A protein surface that mixes oily rings with charged groups poses a double problem: a binder must cover the rings without stranding the charges away from water. The site considered here, on shikimate kinase from Candidatus Saccharibacteria, set phenylalanines and a histidine among lysines and acidic residues. The starting design was a 65-residue minibinder that faced it with its first helix. All structures and changes in binding were computed by a model that judged predicted interfaces, and none was measured.

Target sequence: MQTKIIAAYPCLGKTTLSKISKKRFLDMEFNESSKTKMMNEIERSHFFDFCVQKIEEEYYSGNFEIVFISEDDEILKRLLSKKISFILILPNIFKKRVMQEYKRRVICRSGKSWWNNVIEPEISNLQNRIEFYKNTELVEVYLTDEDEYICDKVTLW

Starting binder sequence: NLLSGGTPEERRERLEKRLNSLEVDLMFAEYMLKRVPSEAARARIRAKARAAQVEKREVLRLLAQ

Backbone model:
């Protein structure tokens, strides 16, 4: 009846999983960071409302077993306001080796500039985000360990 | 930089990512056209959508090769 929503930090395997099971899994890529970069506040708000509308349509349609989304707080908070539950998967930032391995993974995939300007600045707030979402009834939070991906933390059928 | 590599597989992946980005732009344009009252803003949105449609056709042509 309802599709499972999995919000995952970058480089945890969303795209690979969706390619393996295209009929069962959908990777909803909105390119939020890139597209909102040049938007004013009103346009940005409309863009996130649009993203959430598309996610909500998939959530109720049952066309896919799982829909992967990014972990953007503007999207996640809107989902909560609509009473849409989700799984949130983040790297276990409390372990130095996990963070070192994750950094190498991101730089390899997306480049050092993206790590320095986008991911690294957001990591300092990740602990607060984990605490907030762990205390949120509609959200299941999982933390990936070294060399782990989405498929290591949740059952995907 | 692995993105500078020109293998057929890497080029196809870039084209597929570009196609997805263009499809998001077109869906968002449709969303905005239902909500924006200013004709000047609607005209700008339509112009952006037309450019995205043109580029989408070219990307699809390249993917079909």
């Amino acid at each position: 009846m309802q599709t499972k929503i999995i919000a995952a930090y970058p480089c945890l395997g969303k795209t690979t999983l969706s390619k393996i099971s295209k009929k069962r899994f959908l990777d909803m890529e909105f390119n939020e960071s890139s597209k909102t970069k040049m938007m004013n506040e009103i346009e940005r708000s409309h863009f996130f409302d649009f993203c959430v509308q598309k996610i909500e349509e998939e959530y109720y349609s049952g066309n896919f077993e799982i829909v992967f989304i990014s972990e953007d707080d503007e999207i996640l908070k809107r989902l909560l306001s609509k009473k849409i539950s989700f799984i949130l998967i983040l790297p276990n930032i409390f372990k130095k080796r996990v963070m070192q391995e994750y950094k190498r993974r991101v730089i390899c995939r997306s480049g050092k500039s993206w790590w320095n300007n986008v991911i690294e600045p957001e990591i300092s707030n990740l602990q607060n985000r984990i605490e907030f979402y762990k205390n949120t009834e509609l959200v299941e939070v999982y933390l990936t360990d070294e060399d782990e991906y989405i498929c290591d933390k949740v059952t995907l059928w | 930089n692995l993105l500078s590599g020109g293998t057929p597989e890497e080029r196809r992946e870039r084209l597929e990512k570009r196609l997805n980005s263009l499809e998001v732009d077109l869906m968002f344009a449709e969303y905005m056209l239902k909500r924006v009252p200013s004709e000047a803003a609607r005209a700008r949105i339509r112009a952006k959508a037309r450019a995205a449609q043109v580029e989408k056709r070219e990307v699809l042509r390249l993917l079909a090769q």

At the outset, binder Val24, Met27, Phe28, Tyr31 and Met32 lay against the target, while Asn20, Ser21 and Asp25 made polar contacts. Each candidate carried one binder mutation and was compared with the running best, initially the starting design.

Tyr31Ile sharply decreased predicted affinity. The tyrosine had rested against His46, Asp49, Phe50 and Gln53 on a target helix, whereas the isoleucine candidate could not be placed reliably. A short, branched side chain probably could not cover the same surface as a flat ring.

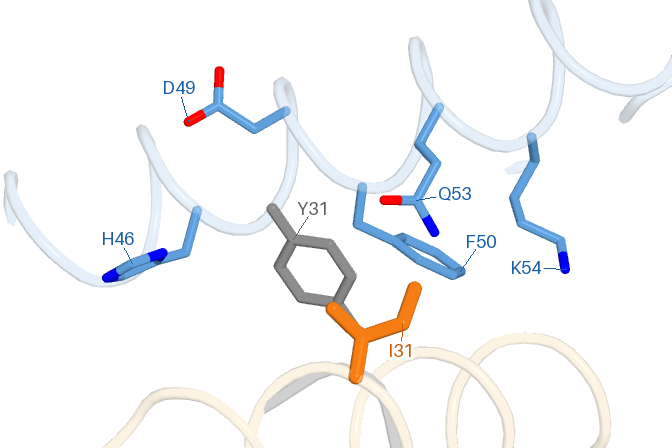
Tyr31Ile laid onto the earlier pose near target His46, Asp49, Phe50, Gln53 and Lys54, with the old side chain gray, the new orange and target residues blue. Only one of the repeated predictions is pictured each time, with dashes for its possible hydrogen bonds; the text goes by what most predictions agree on, which may be fewer bonds.

Tyr31Met ranked far lower than the running best, also without a dependable binding position. Methionine is longer and more flexible than isoleucine, so its result suggested that nonpolar reach alone did not replace the ring beside target His46 and Phe50.

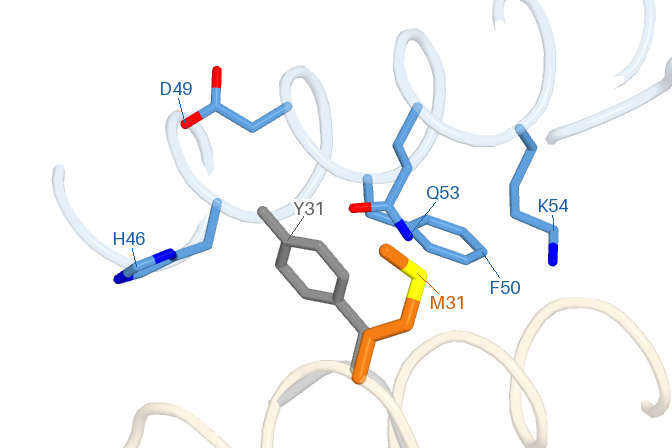
Tyr31Met laid onto the earlier pose near target His46, Asp49, Phe50 and Gln53.

With Val24Ser, the modelled interface deteriorated greatly. Valine had nestled among target Phe30, Lys35 and Phe47; serine only grazed Phe30 and Phe50, and binder Asn20 lost its hydrogen bond to the backbone of target Glu29. The small, polar side chain presumably left a hydrophobic niche underfilled.

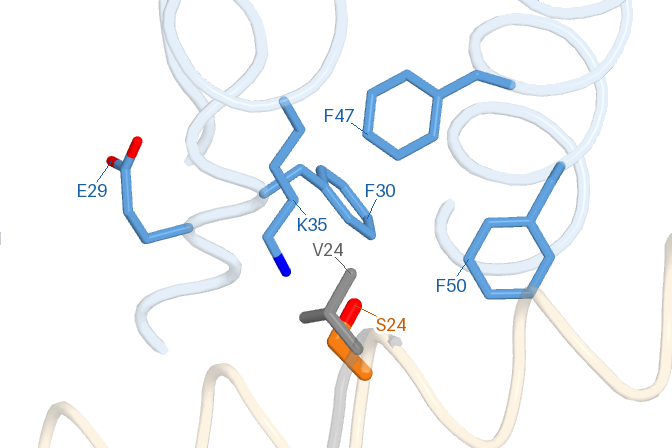
Val24Ser with target Phe30, Lys35, Phe47 and Phe50.

Phe28Val was predicted to impair binding severely. The ring had met target His46, Phe47 and Phe50, and without it no trustworthy arrangement of the complex emerged. Valine was probably too short to reach into this aromatic cluster.

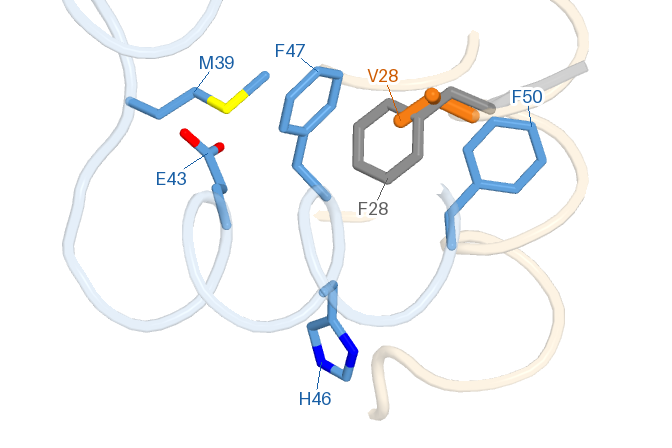
Phe28Val with target His46, Phe47 and Phe50.

Tyr31Trp ranked lower. Tryptophan kept the contacts with target His46, Asp49 and Phe50 and formed a hydrogen bond to Gln53. An aromatic ring thus seemed enough to preserve docking, although the larger indole may have fitted less well. The added hydrogen bond brought no net gain.

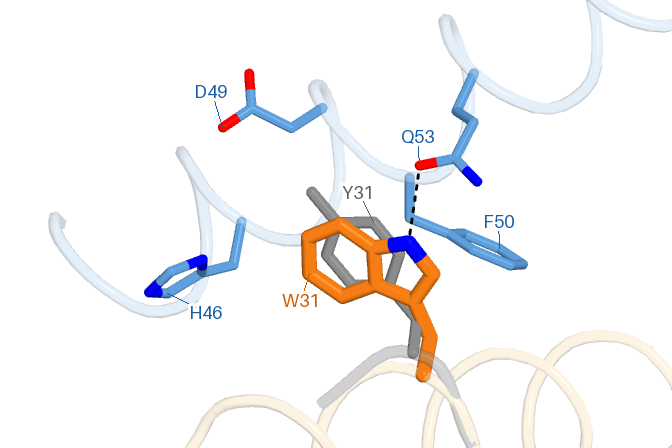
Tyr31Trp with target His46, Asp49, Phe50 and Gln53.

Val24Ile left predicted affinity essentially unchanged. Isoleucine, which like valine branches at the beta carbon, retained target Phe30, Lys35 and Phe47 as neighbours. The hydrogen bond from binder Asn20 disappeared again, so that loss was unlikely to explain the serine result by itself. Valine was kept.

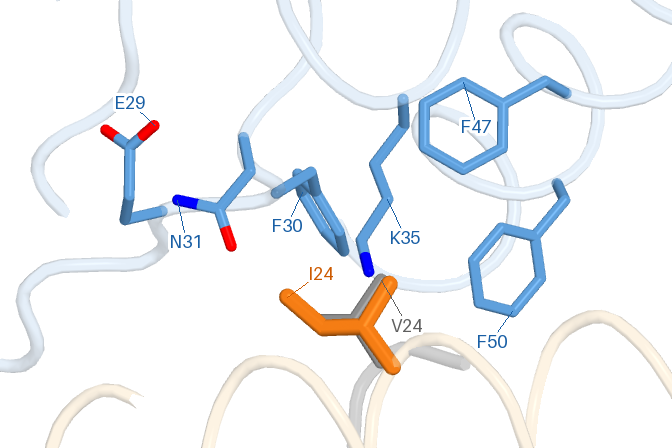
Val24Ile with target Phe30, Lys35 and Phe47.

Leu26Ile was predicted to improve binding and became the running best. Neither residue touched the target consistently, so the contacts did not explain the gain. A subtle change in how the first helix sat within the binder was one possibility.

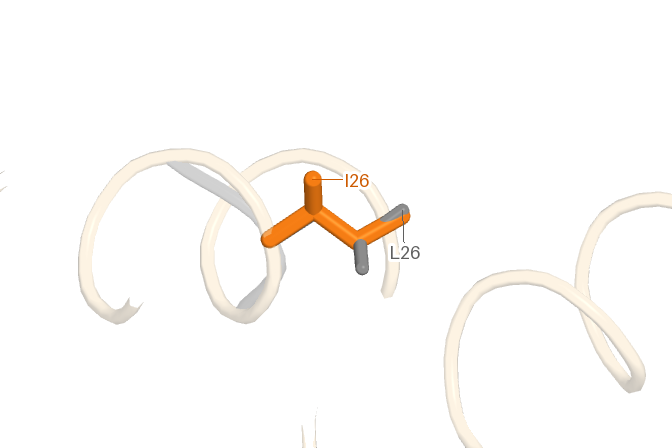
Leu26Ile, with no target residue close enough to be drawn.

Val24Leu, made on this new background, decreased predicted affinity. Leucine still met target Phe30 but exchanged Lys35 and Phe47 for Phe50. Because its isomer isoleucine had been tolerated, shape appeared to matter more than volume: branching close to the backbone seemed to suit the niche.

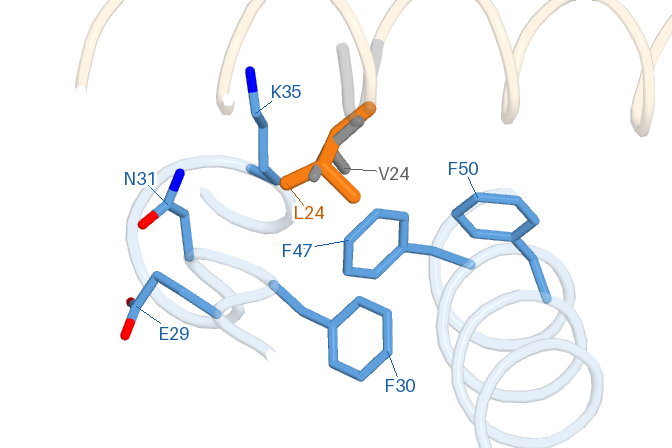
Val24Leu with target Phe30, Lys35, Phe47 and Phe50.

Tyr31Val caused a steep deterioration of the modelled interface. The contacts with target His46, Asp49, Phe50 and Gln53 gave way to an uncertain placement, as might be expected of a side chain even smaller than isoleucine.

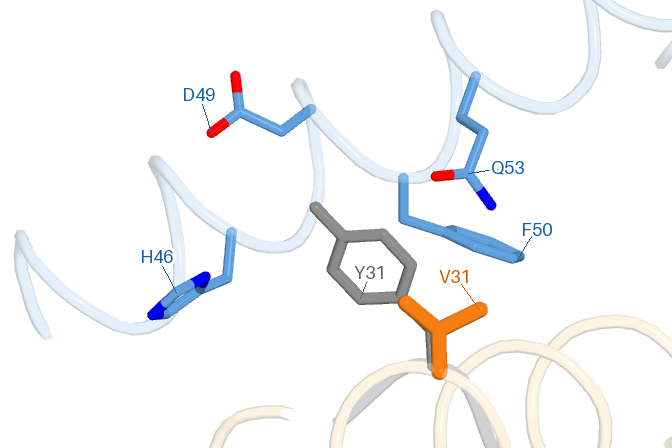
Tyr31Val laid onto the earlier pose near target His46, Asp49, Phe50 and Gln53.

Arg18Glu increased predicted affinity and joined Leu26Ile in the running best. This first-helix position had no persistent target contact before or after. Reversing its charge might have favoured approach to the site's lysines or altered interactions within the binder, but the contacts supplied no explanation.

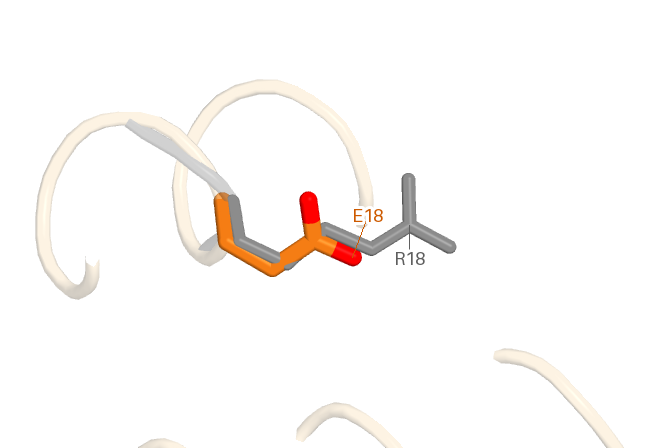
Arg18Glu, with no target residue close enough to be drawn.

Glu13Asp ranked level with the running best and was not adopted. By this stage binder Glu13 formed a salt bridge with target Lys19, and aspartate preserved it. The flexible lysine could presumably accommodate the shorter acid.

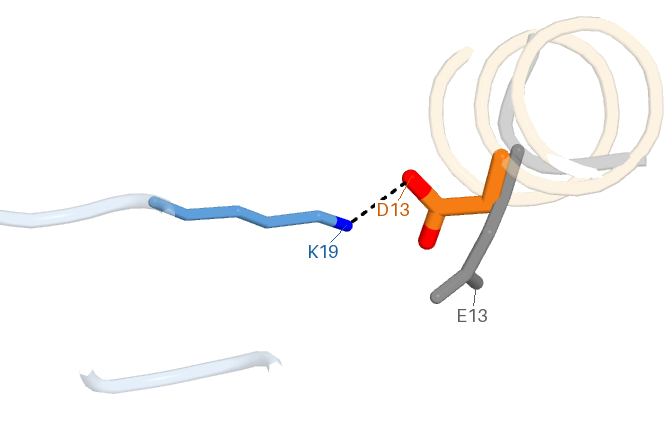
Glu13Asp with target Lys19.

Glu13Gln made no appreciable difference to predicted binding. The neutral amide gave up the salt bridge and merely brushed target Lys19. The ion pair therefore seemed to contribute little, as is common where water competes for both charges.

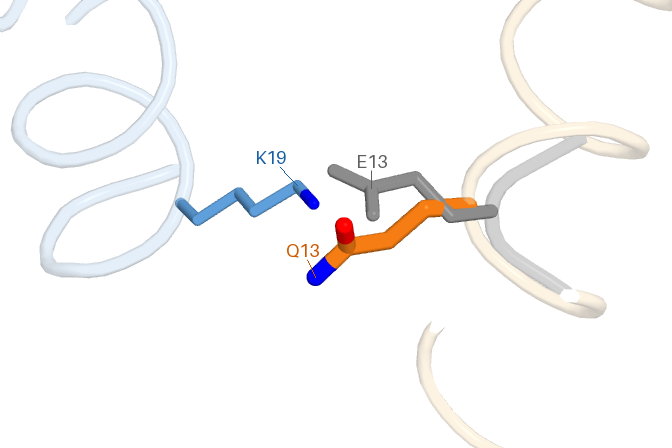
Glu13Gln with target Lys19.

Asp25Gln was predicted to diminish binding drastically. Aspartate had formed a salt bridge with target Lys35; with glutamine, the binder docked differently, and the new residue made only glancing contact with target Cys151. Unlike the pair at position 13, this one adjoined the hydrophobic contacts and probably helped hold the helix in register.

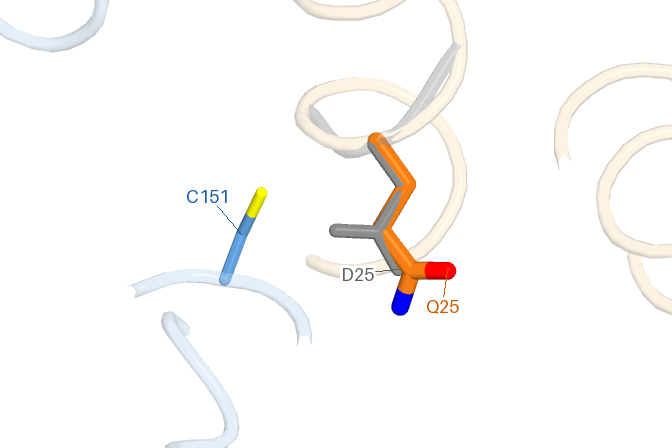
Asp25Gln with target Cys151, the old binder laid onto the new pose.

After Met27Leu, the modelled interface was neither better nor worse. Leucine leaned on target Phe50 as methionine had, suggesting that this contact did not require a particular shape.

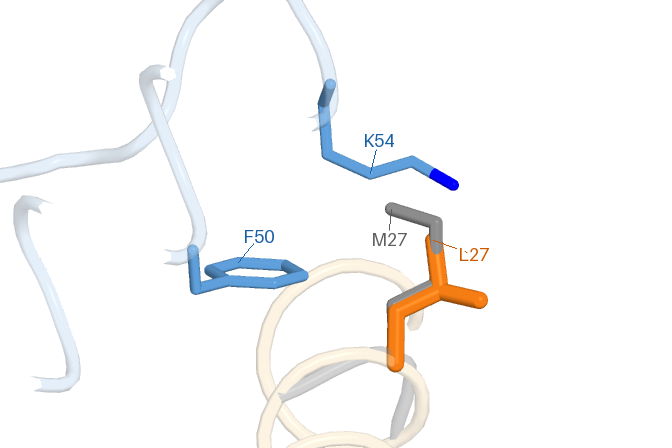
Met27Leu with target Phe50 and Lys54.

Met27Asp also ranked about the same. Aspartate remained against target Phe50 and added a salt bridge to target Lys54. The new ion pair may have offset the loss of nonpolar surface, or the position may simply have mattered little. Methionine stayed.

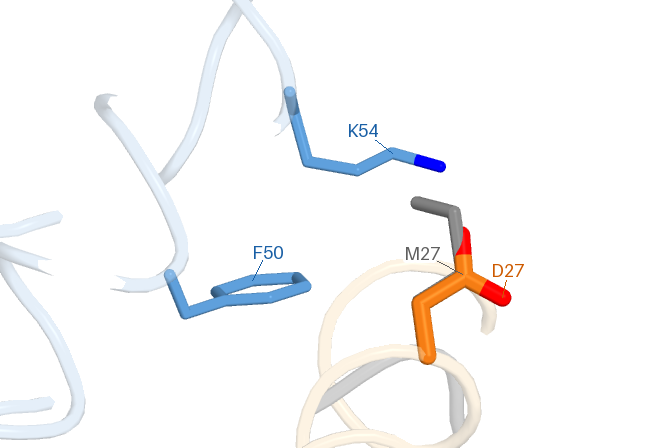
Met27Asp with target Phe50 and Lys54.

Predicted affinity decreased with Phe28Met. In the running best, the ring reached target Met39 as well as His46, Phe47 and Phe50. Methionine kept all but Met39, while binder Val24 lost touch with target Phe47 and binder Tyr31 with target His46. Its length apparently sustained docking where valine had not, but the broad, rigid ring seemed better at seating its neighbours.

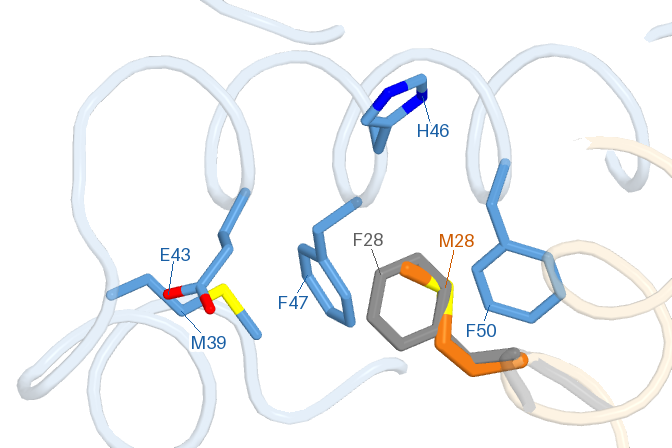
Phe28Met with target Met39, His46, Phe47 and Phe50.

Tyr31Asn was predicted to impair binding greatly. The binder shifted, and of the tyrosine's target partners asparagine retained only Phe50. A small polar group appeared no more able than the aliphatic side chains to stand in for the ring.

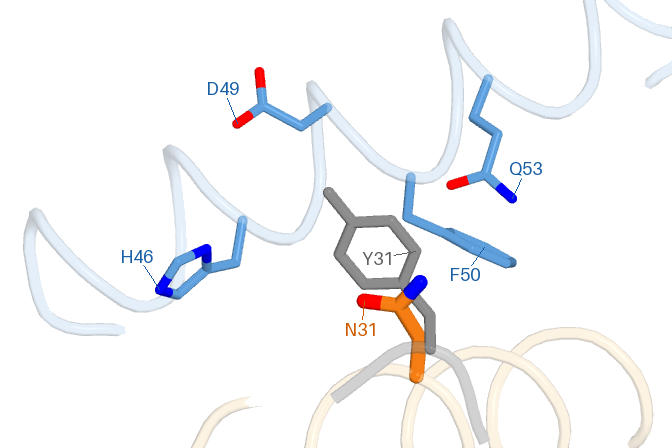
Tyr31Asn with target His46, Asp49, Phe50 and Gln53.

Glu13Leu left the ranking much as it was and was not carried forward. Leucine scarcely reached target Lys19, which formed a salt bridge with binder Glu16 instead. A nearby acid could evidently take over, consistent with the tolerance seen at position 13.

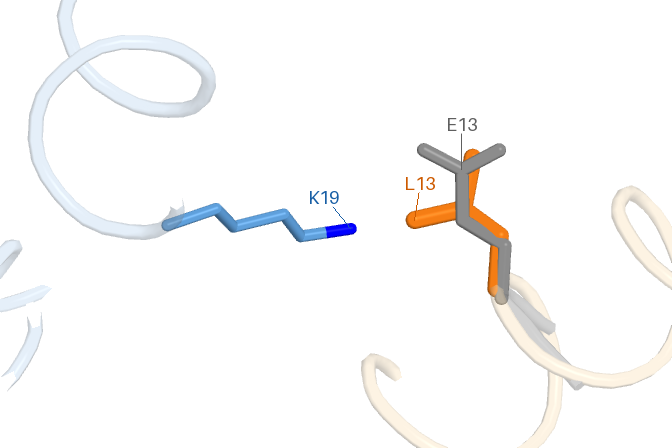
Glu13Leu with target Lys19.

The best design overall was Arg18Glu + Leu26Ile. It ranked far higher than the starting design and had a confidently predicted interface.

Final binder sequence: NLLSGGTPEERRERLEKELNSLEVDIMFAEYMLKRVPSEAARARIRAKARAAQVEKREVLRLLAQ

It kept the original contacts and also showed binder Glu13 paired with target Lys19, binder Phe28 against target Met39, and binder Arg35 hydrogen-bonded to target Gln53. Neither retained mutation made a steady target contact, so their predicted benefit was presumably indirect.

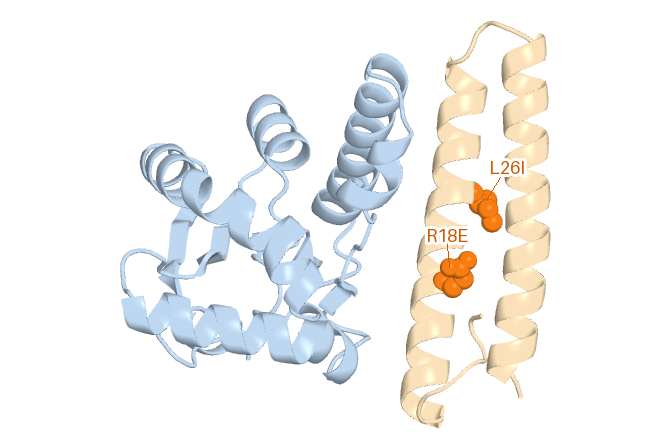
The final complex, with the target pale blue, the binder pale orange and the side chains that differ from the start as orange spheres.

Taken together, the predictions favoured a helix whose interface was carried by binder positions 24, 25, 28 and 31. Position 24 called for a beta-branched hydrophobic residue, valine or isoleucine, against target Phe30, Lys35 and Phe47. Position 25 favoured aspartate opposite target Lys35, which binder Ser21 also hydrogen-bonded. Position 28 favoured phenylalanine among target His46, Phe47 and Phe50, and position 31 an aromatic ring, tyrosine ahead of tryptophan, along target His46, Asp49, Phe50 and Gln53. Positions 13 and 27 accepted varied chemistry, and away from the contacts Glu18 and Ile26 were preferred. The changes to avoid, according to the predictions, were replacing either ring with a nonaromatic side chain, putting serine or leucine at 24, and exchanging the acid at 25 for a neutral amide.